# Fitting an antibody to a YlxR family protein

This site on an Actinomycetes YlxR family protein poses a problem of mixed chemistry. Acidic and basic side chains, amides and exposed backbone surround a few hydrophobic patches. A binder must cover them while replacing the hydrogen bonds that polar groups otherwise make with water.

Target sequence: MDPVRTCIGCRSRSPKSSLLRVVSRGSVVVVDDSASMDGRGAWVHPSAECVEKAITRRAFGRALRIAGTADVQNLQNRLNG

Starting antibody Fv: VH: EVQLQQSGPELVQPGASVKISCKTSGYTNINYTFHWVKQSHGKSLEWIGGIIFSTGKTSYKQSFKDKATLTVDKSSSTAYMELNSLTSEDSAVYYCATKELRYWGQGTLVTVSA VL: DILLTQSPAILSVSPGERVSFSCRASQSIKANLHWFQQRINGSPRLLIEYLPYSVSGIPSRFSGSGSGTDFTLTINSVESEDIADYYCQQIYSQPTTFGSGTKLEIK

Here is the predicted structure of the unmutated complex.
Amino acid sequence: MDPVRTCIGCRSRSPKSSLLRVVSRGSVVVVDDSASMDGRGAWVHPSAECVEKAITRRAFGRALRIAGTADVQNLQNRLNG
Amino acid sequence: EVQLQQSGPELVQPGASVKISCKTSGYTNINYTFHWVKQSHGKSLEWIGGIIFSTGKTSYKQSFKDKATLTVDKSSSTAYMELNSLTSEDSAVYYCATKELRYWGQGTLVTVSA
Amino acid sequence: DILLTQSPAILSVSPGERVSFSCRASQSIKANLHWFQQRINGSPRLLIEYLPYSVSGIPSRFSGSGSGTDFTLTINSVESEDIADYYCQQIYSQPTTFGSGTKLEIK
Repeated sequence: MDPVRTCIGCRSRSPKSSLLRVVSRGSVVVVDDSASMDGRGAWVHPSAECVEKAITRRAFGRALRIAGTADVQNLQNRLNG
Repeated sequence: EVQLQQSGPELVQPGASVKISCKTSGYTNINYTFHWVKQSHGKSLEWIGGIIFSTGKTSYKQSFKDKATLTVDKSSSTAYMELNSLTSEDSAVYYCATKELRYWGQGTLVTVSA
Repeated sequence: DILLTQSPAILSVSPGERVSFSCRASQSIKANLHWFQQRINGSPRLLIEYLPYSVSGIPSRFSGSGSGTDFTLTINSVESEDIADYYCQQIYSQPTTFGSGTKLEIK
């Protein structure tokens, strides 16, 4: 059975295998490709739409407990390959 | 534990092409990116491009856009890089890496004969 | 492309000394910097990710600091096994780029 998680962008439940796990490193939102990095995680569809929704709603900061503005540049770069 | 195993060294003639493989093991998740990195002898590392394993979407450094072609084979968990129109400037060690460059292959030496 | 300038090209220190490696970015990359170690004939090994975070299994004597454009890797007490080349990498802008490296030699 493939575990499900909620995307913090679109709020839809999806299989874990279809989502990216992200963690924080300071203010940076870091992609955790193997879901093995320590710390609090959140899940998002690997799409510009879902990432932009999460940014607009400030969901990364809330979910990852980031003070101030979350730095999503690394995550956005990951969407390009 | 994630491991990356690259294909063996290549000795090729100018103008030829070479295809390097990078097989992963120890993964249970398909949401990762393969990166390819060039290192000429005694020099720094140079990023070539990346490919998303699950979708095949690629990005390339501009200087490698017409030189390298990245592909993946999901069924064998293997990434490939093809280098075309080889010259002596392409002689280098080529690495594959995953997980934001946390896991690296052992490198593949490509030597283009003069 | 973001240029990373590492200095000096070679550091030569005695065992037990504190050593610092400098990396300067041509524009702000905030905290989006990695540090790598590469021993002779070895693959690059990630030491520090997204400052100041050490990768699991890296000796505590390694630490990273800096933000914006000026970054430092520090080894508190150099050991002979630390003989290697050290590279910084920015992961802020594509294409990701690497510094030219600093060679660490032990007297």

All structures and outcomes here come from computation, and real binding may differ. H: and L: mark the antibody's heavy and light chains, each numbered sequentially; unprefixed residues belong to the target. Each step mutates the current lead, initially the starting design.

## Step 1

With H:asparagine 31 to glycine, H:serine 59 to proline, L:tyrosine 50 to arginine and L:glutamine 94 to leucine, affinity is expected to sink far below the current lead's.

All four original residues make hydrogen bonds, three of them to target backbone. L:Tyr50 also lies against Arg25, Val28, Val30 and Asn74, where arginine might be repelled by Arg25. The variant has no reliable modelled pose, and no single mutation can be blamed.

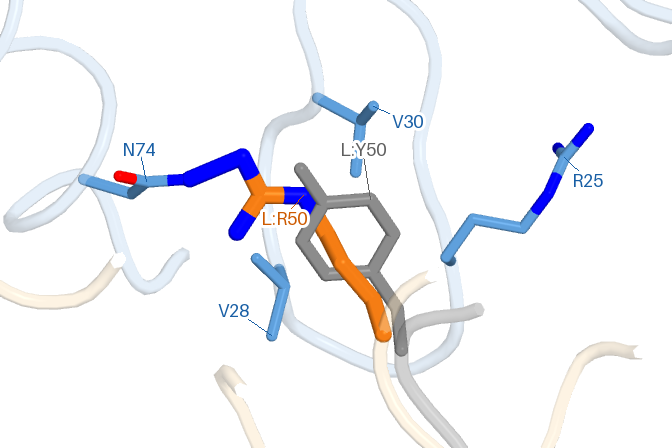
L:tyrosine 50 to arginine beside Arg25, Val28, Val30 and Asn74, with the old side chain gray, the new one orange and target residues blue. Only one of the repeated predictions is pictured each time, with dashes for its possible hydrogen bonds; the text goes by what most predictions agree on, which may be fewer bonds.

## Step 2

Predicted affinity goes down with H:tyrosine 32 to arginine, H:isoleucine 52 to leucine, H:threonine 58 to glutamate and H:arginine 102 to tyrosine.

H:Tyr32 rests on Asp33 and H:Ile52 on Gly81, while the other two only graze the target. Those close fits may be disturbed, but the new pose is too uncertain to tell.

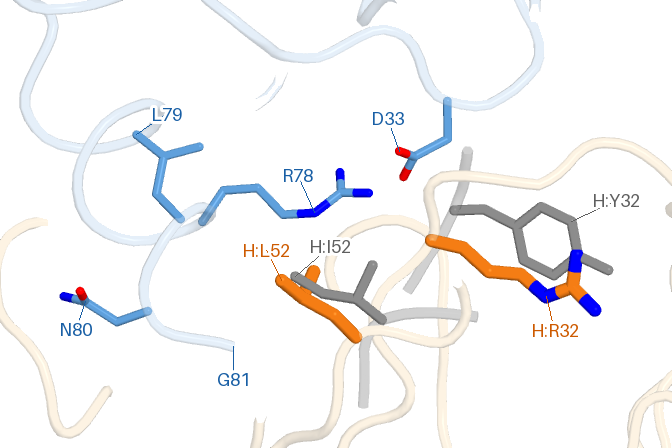
H:isoleucine 52 to leucine and H:tyrosine 32 to arginine, with Asp33 and Gly81.

## Step 3

The H:lysine 57 to leucine variant is predicted to be much the weaker binder.

This CDR-H2 lysine lies against Asn80 and hydrogen-bonds to the Leu79 backbone. Leucine's side chain cannot donate that bond, a plausible cause, although no dependable pose emerges.

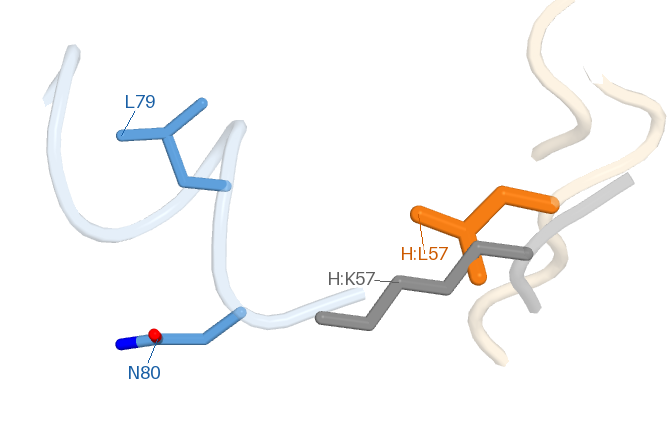
H:lysine 57 to leucine near Leu79 and Asn80.

## Step 4

Combining H:asparagine 29 to arginine, H:threonine 58 to alanine, L:tyrosine 50 to aspartate and L:serine 93 to glycine is expected to give far less avid binding.

Of the original residues, only L:Tyr50 makes substantial contacts. Aspartate might complement Arg25 but cannot cover the valines as a ring does. With four mutations and an unresolved pose, this explanation is tentative.

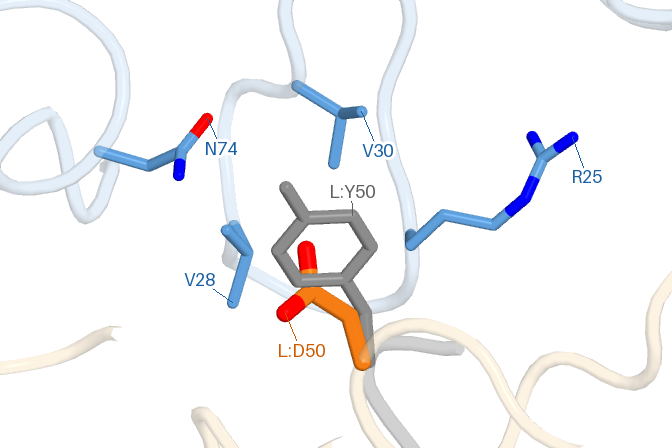
L:tyrosine 50 to aspartate, overlaid on the earlier design's pose, with Arg25, Val28, Val30 and Asn74.

## Step 5

Mutating L:tyrosine 92 to serine weakens predicted affinity.

This CDR-L3 tyrosine leans on Gln73 and bonds to Asn77 through its own backbone. Serine retains the backbone groups, so the missing ring is the likelier cause, though the variant cannot be placed with confidence.

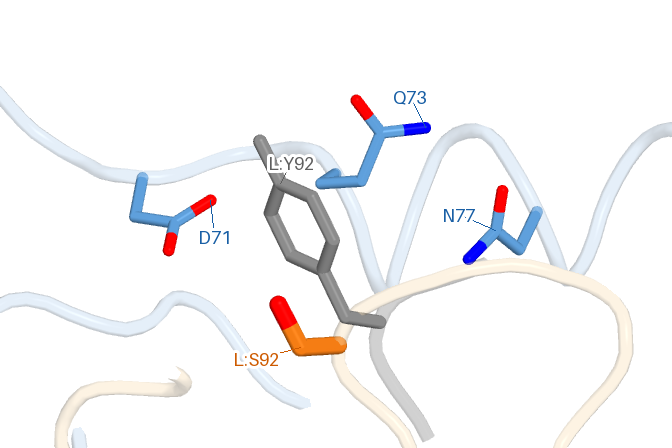
L:tyrosine 92 to serine near Gln73 and Asn77.

## Step 6

With H:lysine 99 to serine, computed affinity rises far above the current lead's.

The CDR-H3 lysine touches and hydrogen-bonds to Ser34. Serine only brushes Asp33 and Ser34, while H:Tyr27 gains contact with Asp33. Removing a long side chain may let this target loop settle against CDR-H1, outweighing the lost bond. The variant becomes the current lead.

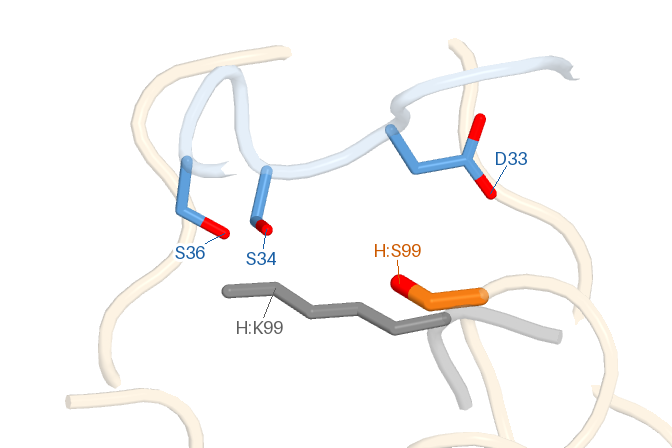
H:lysine 99 to serine beside Asp33, Ser34 and Ser36.

## Step 7

Predicted affinity goes up with H:asparagine 29 to serine, L:asparagine 32 to histidine, L:leucine 51 to valine and L:tyrosine 92 to phenylalanine.

L:His32 keeps the hydrogen bond to Asp71 and lays its ring against Val28. L:Phe92 preserves the Gln73 packing and Asn77 bond, adding a backbone bond to Gln73. The other two have little or no contact. Nearby, L:Lys30 gains a salt bridge to Asp71, while L:Ile91 loses a bond to Asn74. Credit cannot be divided, and all four carry forward.

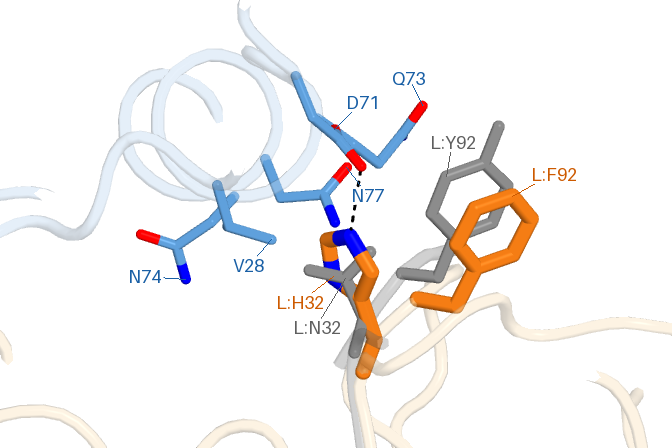
L:asparagine 32 to histidine and L:tyrosine 92 to phenylalanine, with Val28, Asp71, Gln73 and Asn77.

## Step 8

The variant with H:serine 99 to threonine and L:serine 93 to asparagine is expected to be the weaker binder.

Threonine's extra methyl group brings closer contact with Asp33, while L:Asn93 merely grazes Gln73. Crowding at H:99 would fit step 6, but either mutation could be responsible.

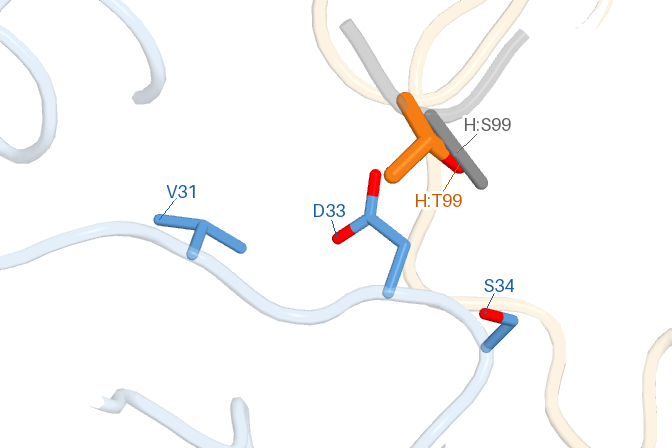
H:serine 99 to threonine beside Asp33 and Ser34.

## Step 9

Together, H:tyrosine 32 to serine, H:serine 99 to aspartate, L:tyrosine 50 to aspartate and L:glutamine 94 to methionine are predicted to give less avid binding.

H:Ser32 still touches Asp33. H:Asp99 gains hydrogen bonds but puts negative charge beside Asp33. L:Asp50 keeps the Asn74 bond yet loses Arg25 and Val30, and L:Met94 gives up the Gly81 bond. The salt bridges to Arg25 and Asp71 also disappear. These costs apparently outweigh the new contacts.

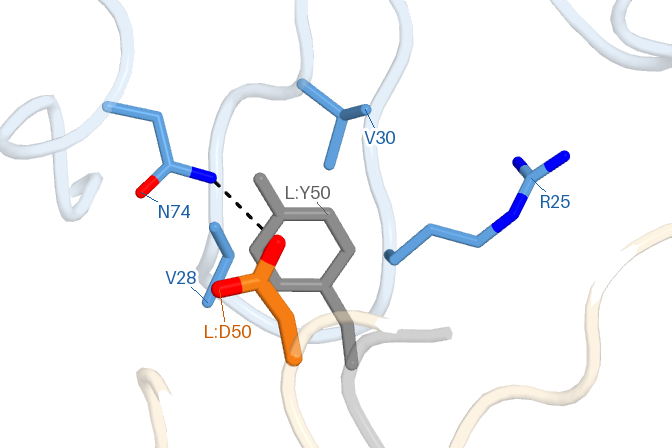
L:tyrosine 50 to aspartate, with Arg25, Val28, Val30 and Asn74.

## Step 10

Pairing H:lysine 57 to leucine with H:arginine 102 to tryptophan weakens modelled affinity.

Tryptophan keeps the contact with Met37. Leucine still meets Asn80 but loses the Leu79 bond, supporting the reading of step 3. The Asp71 salt bridge is lost too.

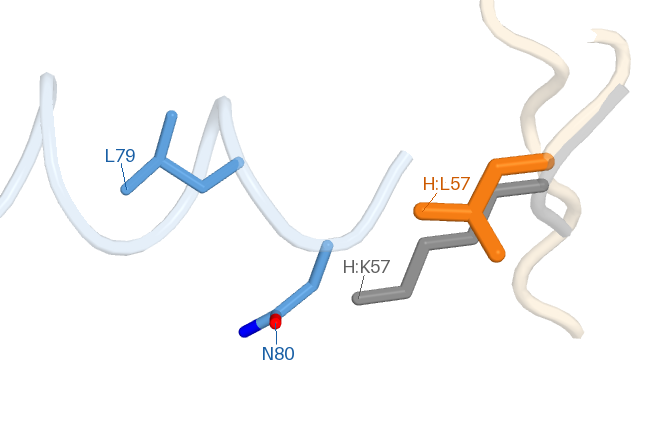
H:lysine 57 to leucine beside Leu79 and Asn80.

## Step 11

With L:lysine 30 to arginine and L:isoleucine 91 to serine, affinity is expected to rise above the current lead's.

Arginine keeps the Asp71 salt bridge and adds packing, plausibly through its broad, flat guanidinium group. L:His32 also closes against Asp71. L:Ser91 forms a backbone hydrogen bond to Asn77, which isoleucine only brushed. Either may help, and both carry forward.

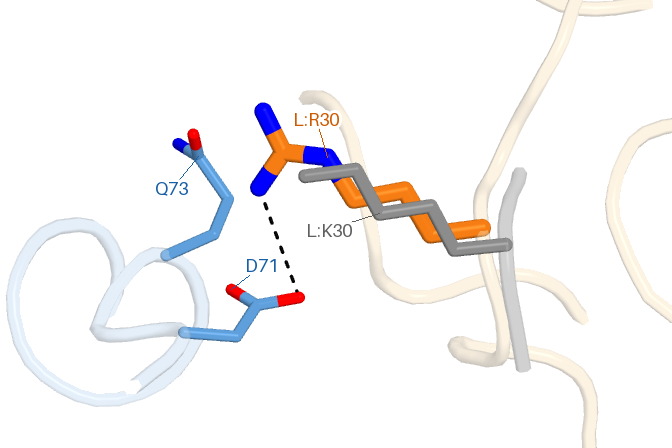
L:lysine 30 to arginine near Asp71 and Gln73.

## Step 12

Predicted affinity stays about the same with H:asparagine 31 to histidine, H:threonine 33 to isoleucine, H:phenylalanine 53 to glutamine and L:glutamine 94 to leucine.

H:His31 loses bonds to the Ser18 and Leu19 backbone but reaches Leu20 and Pro46. H:Ile33 and L:Leu94 trade hydrogen bonds for packing on Arg78 and Gly81, respectively, and H:53 remains out of steady contact. Gains and losses may cancel; the current lead stays.

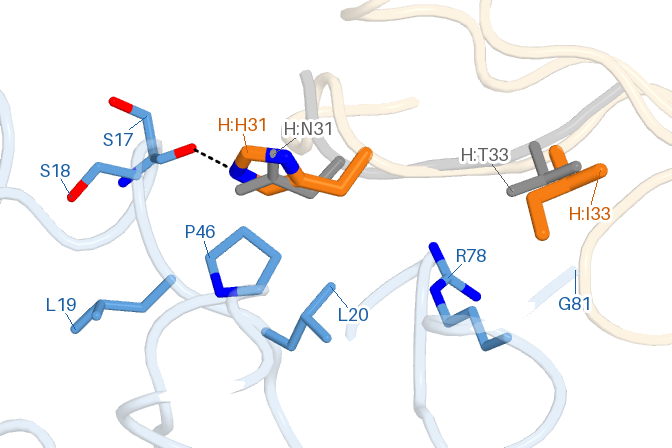
H:asparagine 31 to histidine and H:threonine 33 to isoleucine, with Ser17 to Leu20, Pro46 and Arg78.

## Step 13

The L:serine 91 to histidine variant is predicted to be neither stronger nor weaker.

Both residues bond to Asn77 through their backbone, which may explain why this swap matters little. Serine is retained.

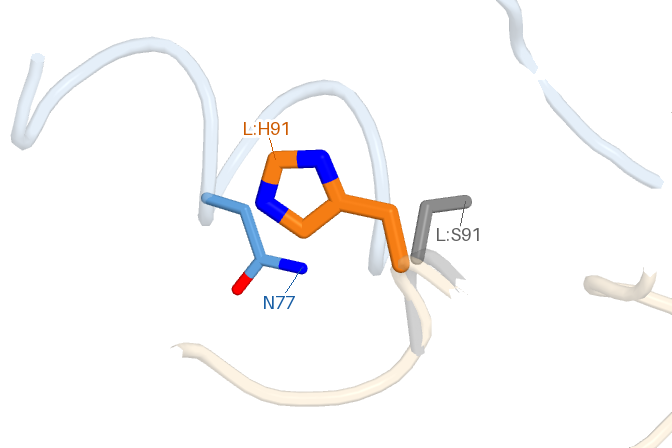
L:serine 91 to histidine beside Asn77.

## Step 14

A variant with H:serine 29 to glutamine, H:threonine 33 to tryptophan, L:serine 91 to threonine and L:phenylalanine 92 to histidine is predicted to bind less avidly than the current lead.

H:Gln29 trades a Ser17 backbone bond for bonds to Lys16 and Leu19, and H:Trp33 covers Arg78 and Gly81. However, H:Asn31 loses its bonds to Ser17 and Leu19, and both light-chain positions lose theirs to Asn77. The larger side chains may displace well-placed neighbors.

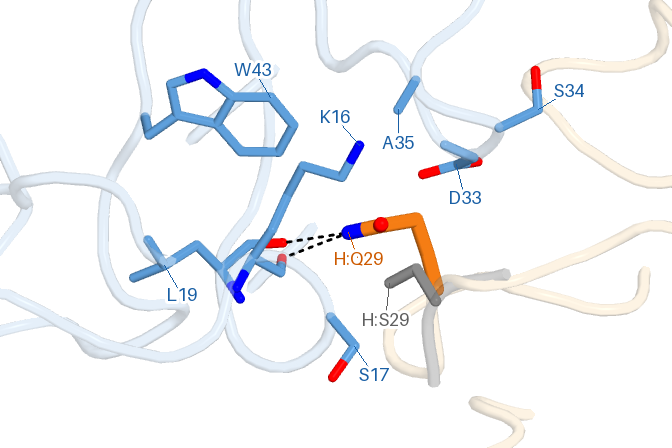
H:serine 29 to glutamine, with Lys16, Ser17, Leu19, Asp33 and Ala35.

## Step 15

Making H:tyrosine 27 to aspartate, H:serine 29 to aspartate, H:lysine 57 to leucine and L:tyrosine 53 to glutamine weakens predicted affinity.

Neither aspartate holds a steady contact, perhaps because Asp33 repels them. H:Leu57 again loses Leu79, and L:Gln53 keeps Arg25 but loses the packing and backbone bond at Gly26.

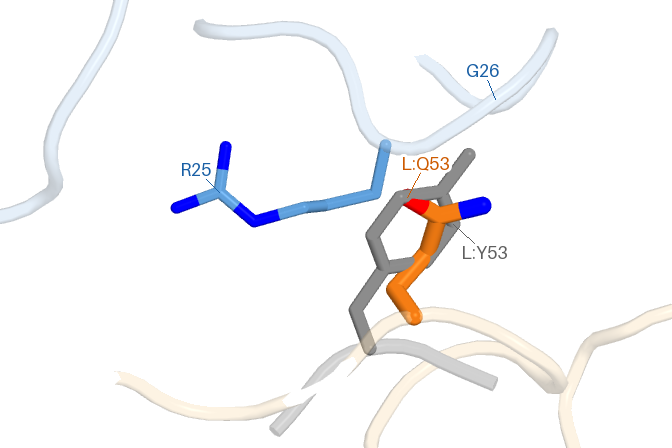
L:tyrosine 53 to glutamine beside Arg25 and Gly26.

## The final design

The best design comes from step 11, with a confidently modelled interface and far stronger predicted binding than the start. It carries H:Ser29, H:Ser99, L:Arg30, L:His32, L:Val51, L:Ser91 and L:Phe92.

Final sequence: VH: EVQLQQSGPELVQPGASVKISCKTSGYTSINYTFHWVKQSHGKSLEWIGGIIFSTGKTSYKQSFKDKATLTVDKSSSTAYMELNSLTSEDSAVYYCATSELRYWGQGTLVTVSA VL: DILLTQSPAILSVSPGERVSFSCRASQSIRAHLHWFQQRINGSPRLLIEYVPYSVSGIPSRFSGSGSGTDFTLTINSVESEDIADYYCQQSFSQPTTFGSGTKLEIK

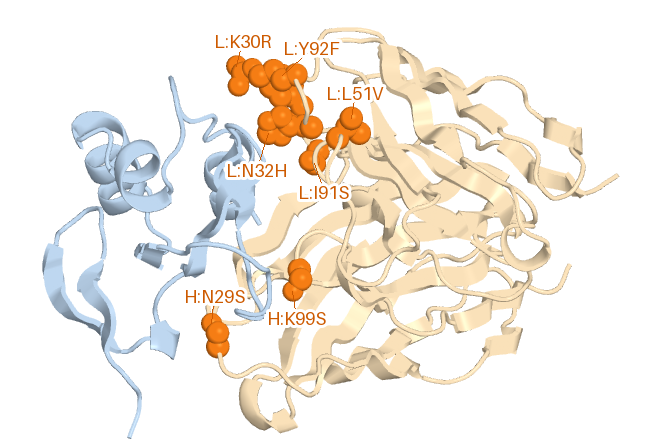
The final complex, with target pale blue, binder pale orange and side chains that differ from the start as orange spheres.

## What this target wants

The clearest predictions, from single mutations, favor a small serine at H:99 beside Asp33 and Ser34, lysine at H:57 to reach the Leu79 backbone, and an aromatic ring at L:92 against Gln73. L:91 accepts serine or histidine.

Combined mutations and modelled contacts also favor L:Arg30 and L:His32 around Asp71, and tyrosines at L:50 and L:53 over the stretch from Arg25 to Val30, with L:Glu49 pairing with Arg25. H:Tyr27 and H:Tyr32 cover Asp33, while the compact, polar H:Ser29 and H:Asn31 engage the backbone from Ser17 to Leu19.

The predictions argue against leucine at H:57, lysine at H:99 and, less directly, negative charge near Asp33 or giving up the interface rings. Extra contacts appear to be worth little when they disrupt those already in place.